The target is a bacterial putative pre-16S rRNA nuclease.

Target sequence: MSAPLPQGYLVSIVALDLGTKNIGVAYSPDGVFSFPLSSIKRSDLPSDIEAIRKVVLEKNANLLVVGYPASDIESEWAKFVRGFAGKLKEAIGIDIALVNESLTSIEARNLGHDMGKTDRQMRGKKDAIEAQLILMRYLETFSQRMADIDPDSD

Starting minibinder sequence: NEDLEELKEIIEMQIELLRLQIKRFKRFVSRNGPNPGQKKQYEQAMKQLETLEKELKEIEKKIKKAKQ

The two are predicted to dock like this:
């Protein structure tokens, strides 16, 4: 699956942190700051896709960014995430980028299993921050690529 | 203490987020000039970063004492 490249300064991006029970959602209107949106409670695949489609339409998003837990051997969950992204692209027709989560984030999740040791008090905060980090880390990769392409930058 | 370690992790994640946003804002201003709509967001991020860095130091002290 080839990752779409942002063209110029795309400003309307939605990021998803796909969890087993909830989908964390973040949004950037300007490619500089990100904001949390209400998480989506997982249900069935068609309902989950429709909820995401509504967010995409409400924010006039040009790109979906989906966190992808890379590892030496692709886990069953990673296969599900990749398949889910494919279904999103098919159903919504929006460009989707799978973002490899940082090695630090991967290590923390592997040790703590979704960091879900305490459900009610901390889960919402973590989910929101994780979706925002996925978005901001993707934007840093985009900025690196734009610096390489833009002949007027230096 | 497991609760302290989890809180530390959340604070560290928030600090990373704020630093990325501040870095991107400075790059944006450098290339495009100032944007008044983003200035409030930047000032809030700077204040929040300062607060969180102090909280991180306090939590690290508590974790260190718990290990003695």
């Amino acid at each position: 699956m080839s990752a779409p490249l942002p063209q110029g300064y795309l400003v309307s991006i939605v990021a998803l942190d796909l969890g087993t029970k909830n989908i964390g959602v973040a949004y950037s209107p300007d490619g500089v700051f990100s904001f949390p949106l209400s998480s989506i409670k997982r249900s069935d695949l068609p309902s989950d896709i429709e909820a995401i489609r509504k967010v995409v339409l409400e924010k006039n998003a040009n790109l979906l960014v989906v966190g992808y837990p890379a590892s030496d051997i692709e886990s069953e969950w990673a296969k599900f995430v990749r398949g889910f992204a494919g279904k999103l692209k098919e159903a919504i027709g929006i460009d989707i980028a799978l973002v490899n989560e940082s090695l630090t984030s991967i290590e923390a999740r592997n040790l703590g299993h979704d960091m879900g040791k305490t459900d009610r008090q901390m889960r919402g905060k973590k989910d929101a921050i994780e979706a925002q980090l996925i978005l901001m880390r993707y934007l840093e990769t985009f900025s690196q690529r734009m610096a390489d392409i833009d002949p007027d930058s230096d | 203490n497991e609760d302290l370690e989890e809180l530390k992790e959340i604070i560290e994640m928030q600090i990373e987020l704020l630093r990325l946003q501040i870095k991107r804002f400075k790059r944006f201003v450098s290339r495009n000039g100032p944007n008044p709509g983003q200035k409030k967001q930047y000032e809030q991020a700077m204040k929040q970063l300062e607060t969180l860095e102090k909280e991180l130091k306090e939590i690290e002290k508590k974790i260190k004492k718990a290990k003695q």

All structures and binding outcomes described here come from prediction, and none has been measured.

The first variant makes the replacement K23E in helix 1 of the starting binder, our initial template. Lys23 forms a salt bridge with target Glu140. Predicted target affinity is lower than the template's. Glu23 finds no steady partner, and binder Leu20 loses its contact with target Met136. A negative charge facing Glu140 is probably repelled, and the template keeps Lys23.

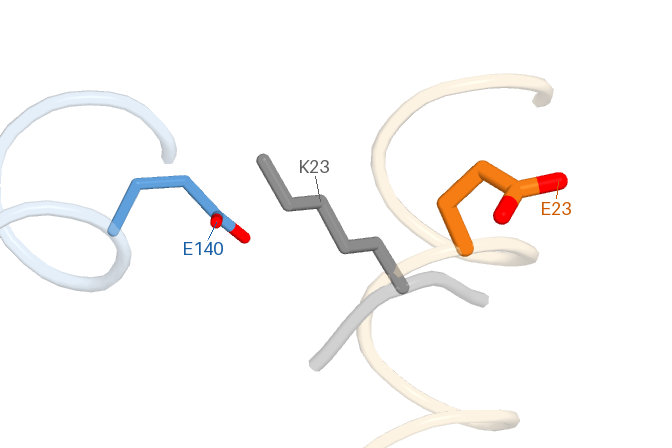
K23E beside target Glu140, with the old side chain in gray, the new one in orange and the target in blue. Only one of the repeated predictions is pictured each time, with dashes for its possible hydrogen bonds; the description keeps to bonds found in a majority of the models.

The next variant combines E2K, E9F, R24S and Q41H. Glu2, Glu9 and Arg24 form salt bridges with target Lys117, Lys126 and Glu140, respectively, while Gln41 in helix 2 rests against target Phe33 and Phe35. Computationally, this binder binds comparably to the template. Lys2 and Ser24 make no lasting contact, but in a shifted pose Phe9 meets target His113 and His41 hydrogen-bonds to target Asp30. Gains may offset losses, and the template is unchanged.

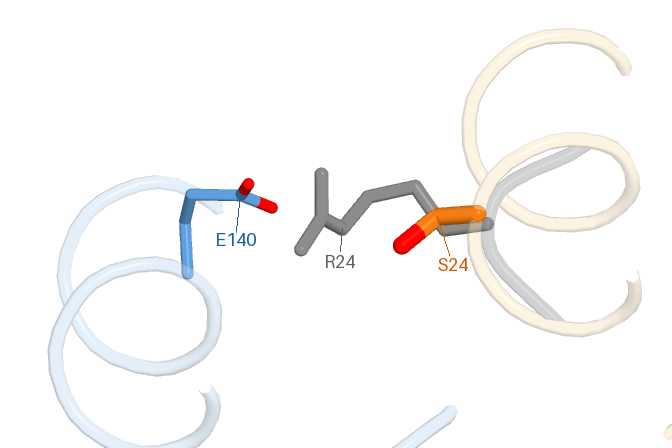
R24S near target Glu140, with the old binder laid onto the new pose.

E2D shortens the binder glutamate that pairs with target Lys117. With this replacement, predicted affinity for the target rises. Asp2 has no steady target contact, so the contacts do not explain the gain. E2D joins the template.

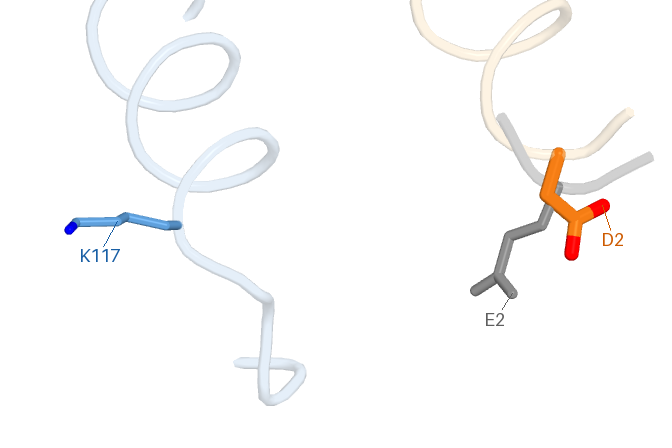
E2D near target Lys117.

M13L replaces a helix 1 methionine lying against target Lys126, Ile129, Glu130 and Leu133. The M13L form is predicted to perform far worse than the template. The binder can no longer be placed with confidence. Methionine's flexible, unbranched chain may fit where branched leucine cannot, although both are hydrophobic. Met13 stays.

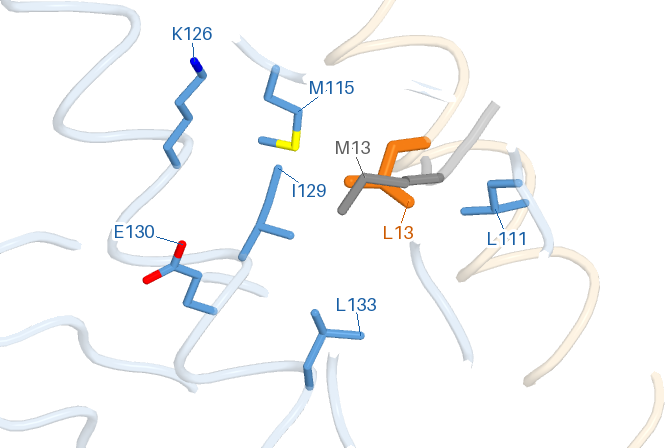
M13L among target Leu111, Met115, Lys126, Ile129, Glu130 and Leu133.

F25L removes a helix 1 aromatic ring that contacts target Phe33. For this variant, modelled affinity is far lower than the template's. No reliable pose emerges, so we can only infer that contact between the rings helps seat the binder. Phe25 is retained.

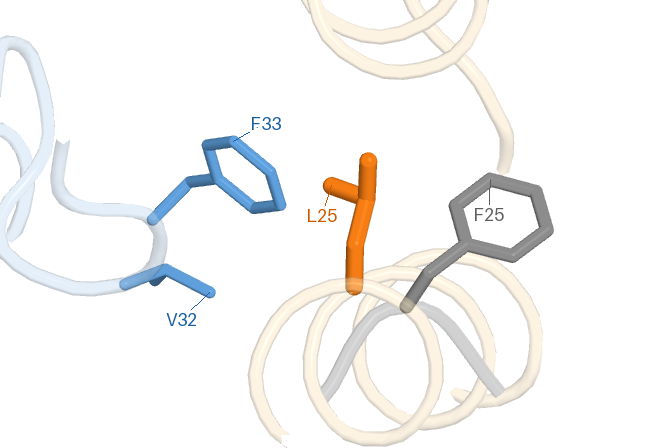
F25L beside target Val32 and Phe33.

L20I alters a helix 1 leucine that touches target Met136 and Glu140. In the computation, the binder carrying L20I compares unfavorably with the template. Ile20 only grazes Met136, and the pose shifts. Branching closer to the backbone probably gives a poorer fit to this surface, and Leu20 stays.

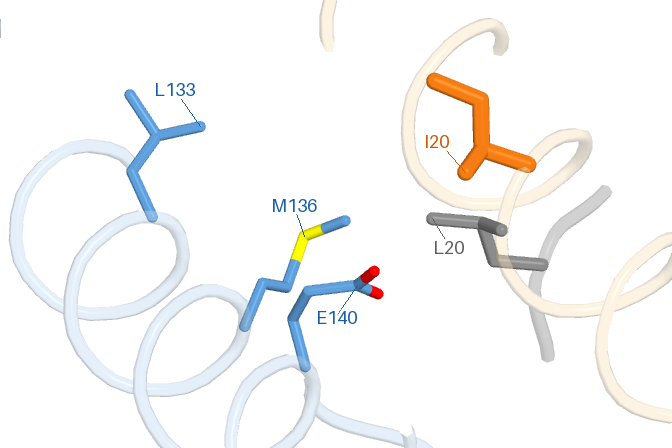
L20I near target Leu133, Met136 and Glu140.

E16K reverses the charge of a helix 1 glutamate that lies against target Leu133 and forms a salt bridge with target Arg137. With E16K, predicted affinity falls. Lys16 holds no steady contact, the binder moves, and its Met13 leaves target Lys126 and Ile129. Losing the attraction to Arg137 is a plausible cause. The replacement is dropped.

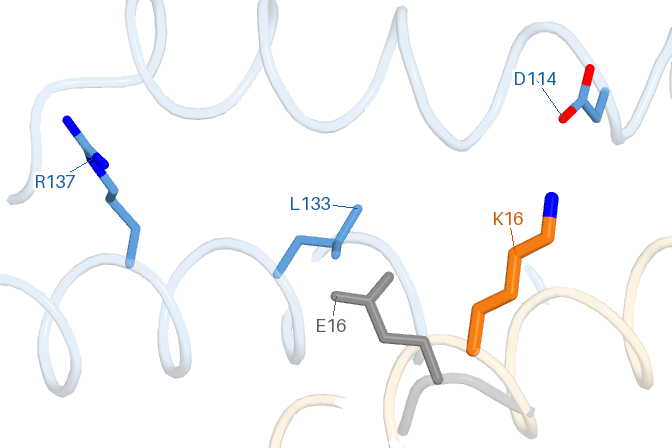
E16K near target Asp114, Leu133 and Arg137.

E16I gives the same position, beside target Leu133 and Arg137, a branched hydrophobic side chain. Against the target, this form is computed to perform far worse than the template. Ile16 engages neither residue, and the pose again shifts. Hydrophobicity apparently cannot substitute for the glutamate, which stays, though the contacts do not explain why isoleucine costs more than lysine.

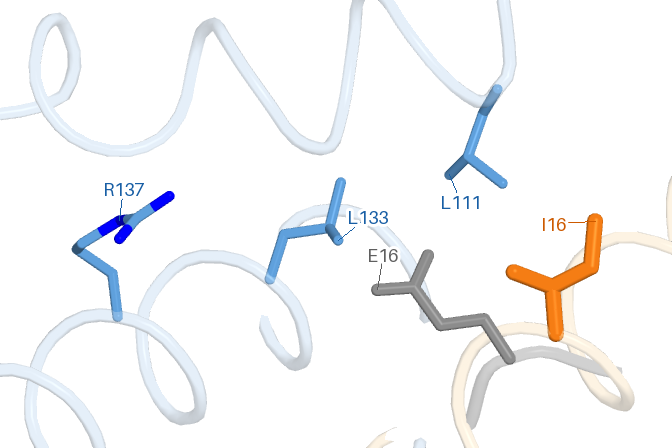
E16I near target Leu111, Leu133 and Arg137.

F28W enlarges a ring late in helix 1 that rests on target Val32. The variant's predicted affinity is far below the template's. Trp28 contacts target Gln7 instead, while binder Met13 and Glu16 both lose target Leu133. The bulkier ring may disturb how the helix lies along the target. Phe28 is kept.

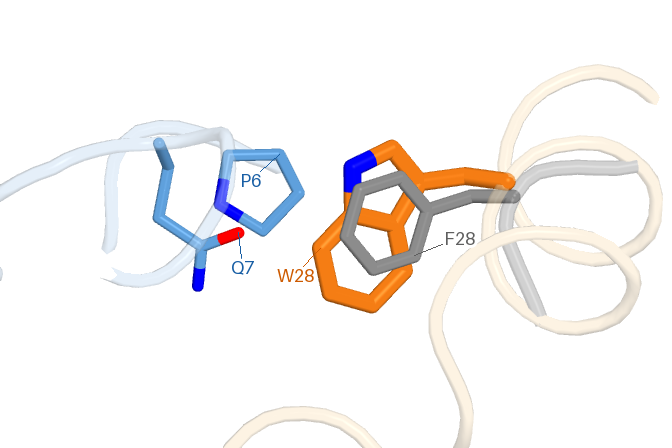
F28W near target Pro6 and Gln7, with the old binder laid onto the new pose.

E16W puts a large aromatic group in place of the glutamate that contacts target Leu133 and Arg137. Computationally, this binder binds far less favorably than the template. Its placement is too uncertain to assign contacts. Like lysine and isoleucine, tryptophan cannot form the salt bridge, and its bulk may add to the cost. Glu16 remains.

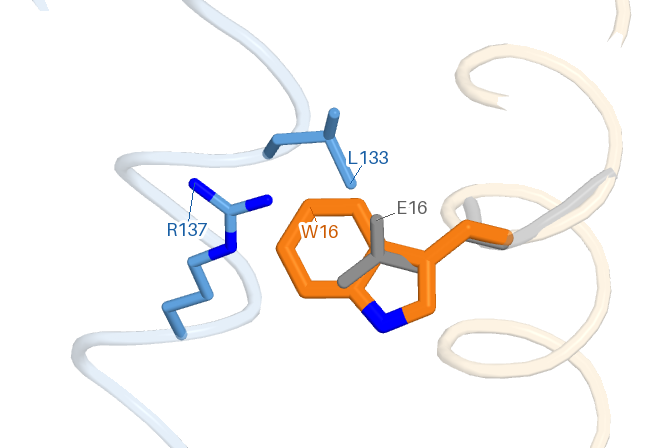
E16W near target Leu133 and Arg137, with the variant laid onto the earlier design's pose.

L7K replaces a helix 1 leucine that has no steady contact with the target. With L7K, the binder's expected affinity rises. Lys7 lies against target Met122, plausibly using its long hydrocarbon stem while the charged tip stays in water. The template now carries E2D and L7K.

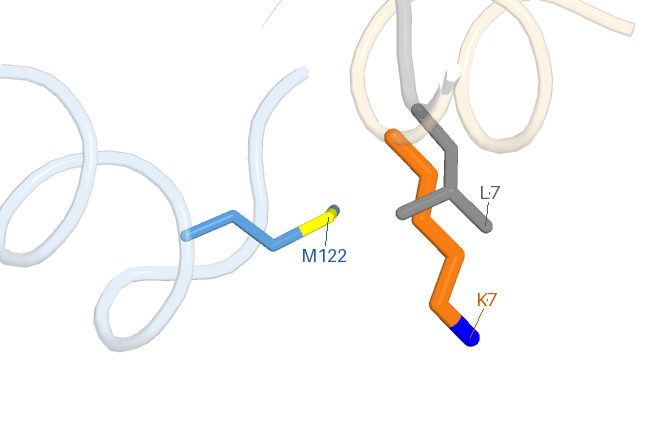
L7K beside target Met122.

Q41S shortens the helix 2 glutamine that touches target Phe33 and Phe35. The Q41S form is predicted to perform on a par with the template. In a shifted pose, Ser41 keeps Phe33, loses Phe35 and hydrogen-bonds to target Asp30. The polar bond may balance the lost packing, and the template is left as it is.

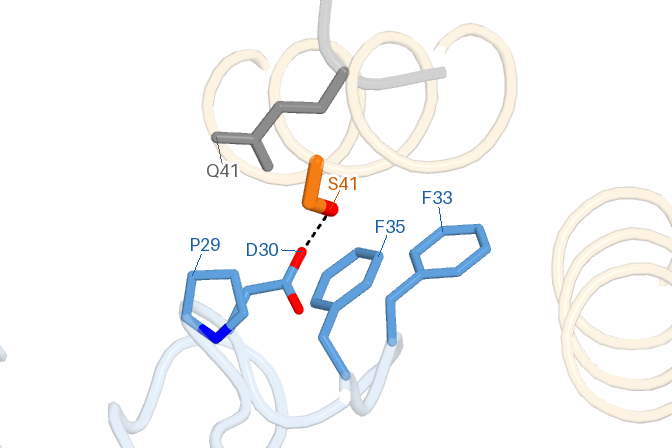
Q41S among target Pro29, Asp30, Phe33 and Phe35.

Another variant combines E6L, F25V, K26Y and R31I. In helix 1, Glu6 touches target Met122 and pairs with target Lys126, Phe25 meets target Phe33, and Lys26 pairs with target Asp154. Arg31, in the binder's loop, has no steady partner. Predicted affinity versus the template is far lower, and no dependable pose is found. Loss of the Phe25 ring is a suspect, given F25L, but the replacements cannot be judged separately here. None is kept.

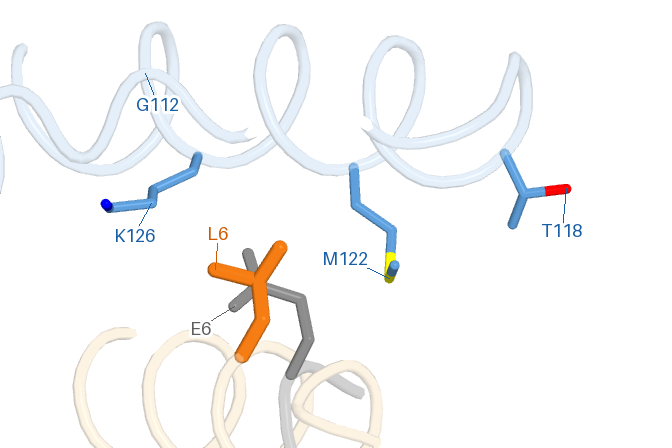
E6L near target Gly112, Thr118, Met122 and Lys126.

K23Y, R24M, R27Q and Y42A are made together. Lys23 pairs with target Glu140, while Arg24 hydrogen-bonds to the target's Gly31 backbone and Ser143 and leans on its Met136 and Leu139. Arg27 and Tyr42 only brush the target. In the model, this binder binds comparably to the template. Tyr23 lies against Glu140, and Met24 against target Val32, Met136, Leu139 and Ser143, while Gln27 and Ala42 remain marginal. Packing may compensate for the lost polar bonds. The set is not carried forward.

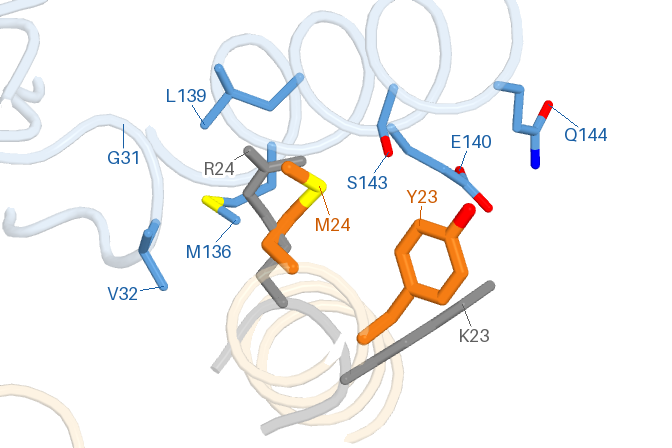
R24M and K23Y near target Val32, Met136, Leu139, Glu140 and Ser143.

L18Y places an aromatic ring at a helix 1 position where leucine makes no lasting target contact. With L18Y, predicted affinity falls sharply. Tyr18 reaches target Phe35, but the pose shifts, separating binder Glu9 from target Lys126 and binder Glu16 from target Leu133. With these neighbors, accommodating the ring seems to cost more than it gains. The template is unchanged.

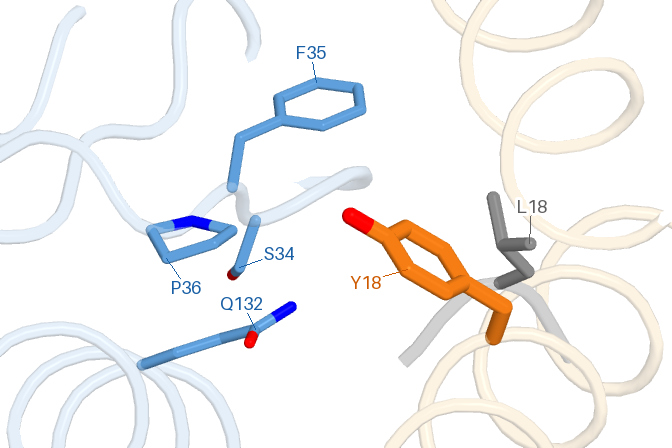
L18Y near target Ser34, Phe35, Pro36 and Gln132.

L18Y is next combined with G37L, Q41S and Y42F in helix 2. In the template, Leu18 and Gly37 lack steady contacts, Gln41 touches target Phe33 and Phe35, and Tyr42 skims Phe33. This form is predicted to perform better than the template. The pose shifts, with Tyr18 on target Phe35, Leu37 on target Leu10 and Phe42 on target Phe33. Ser41 touches both target rings and hydrogen-bonds to target Asp30. Neither L18Y nor Q41S helps alone, so the gain may come from the other replacements or from cooperation, such as a small serine leaving room for tyrosine. All four enter the template.

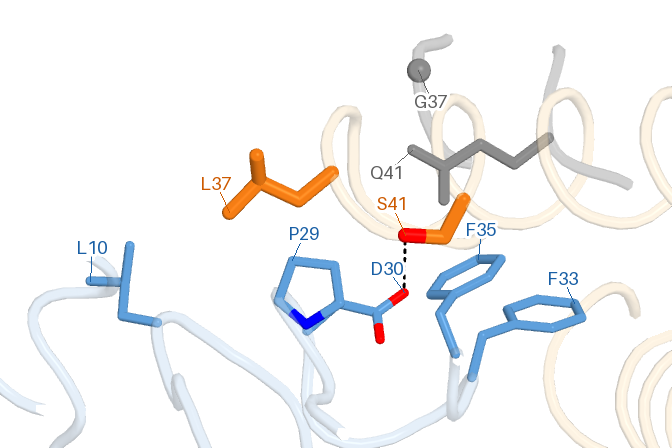
Q41S and G37L with target Leu10, Pro29, Asp30, Phe33 and Phe35.

I10V trims a helix 1 isoleucine that contacts target Met122 and Lys126. For this variant, computed affinity is similar to the template's. Val10 keeps both partners, suggesting that the extra carbon matters little. Ile10 is retained.

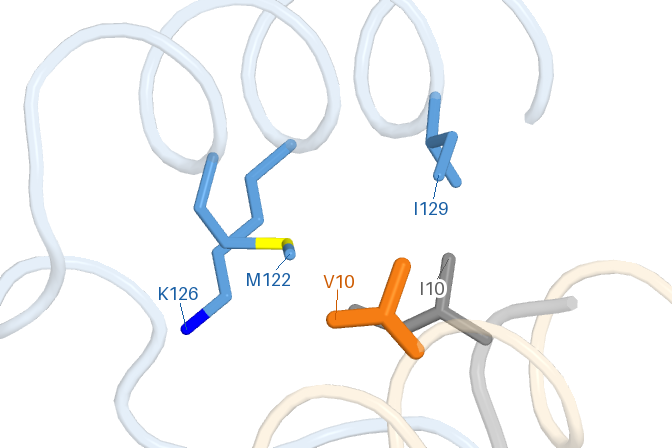
I10V near target Met122, Lys126 and Ile129.

The best design overall carries E2D, L7K, L18Y, G37L, Q41S and Y42F. It is predicted to bind far better than the starting binder, with a confidently modelled interface.

Final sequence: NDDLEEKKEIIEMQIELYRLQIKRFKRFVSRNGPNPLQKKSFEQAMKQLETLEKELKEIEKKIKKAKQ

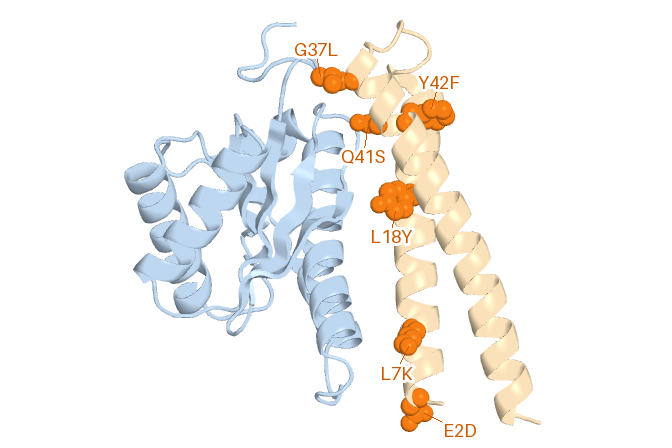
The final complex, with the target in pale blue, the binder in pale orange and side chains that differ from the start as orange spheres.

Against this target, the predictions favor a first helix with closely fitted hydrophobic side chains: Ile10 on target Met122 and Lys126, Met13 on target Leu111 and Ile129, Leu17 on target Leu133 and Met136, and Leu20 on Met136. Position 10 tolerates valine, whereas position 13 prefers flexible methionine and position 20 prefers leucine. Near the binder's N terminus, lysine at 7 adds contact with target Met122, and aspartate at 2 is favored for no evident structural reason.

The predictions also favor surrounding target Phe33 and Phe35. Binder Phe25 and Phe42 supply aromatic rings, and Gln21 hydrogen-bonds to the intervening backbone of target Ser34. Binder Tyr18 is favored only in the company of hydrophobic Leu37, small polar Ser41 and Phe42, so these are best treated as a set.

The changes to avoid in the binder are removing the ring at 25, enlarging the ring at 28, introducing tyrosine at 18 alone, and placing an acid at 23 opposite target Glu140. Glutamate is also preferred at 16 over every alternative tried, even though neither it nor Phe28 holds a steady contact in the final model.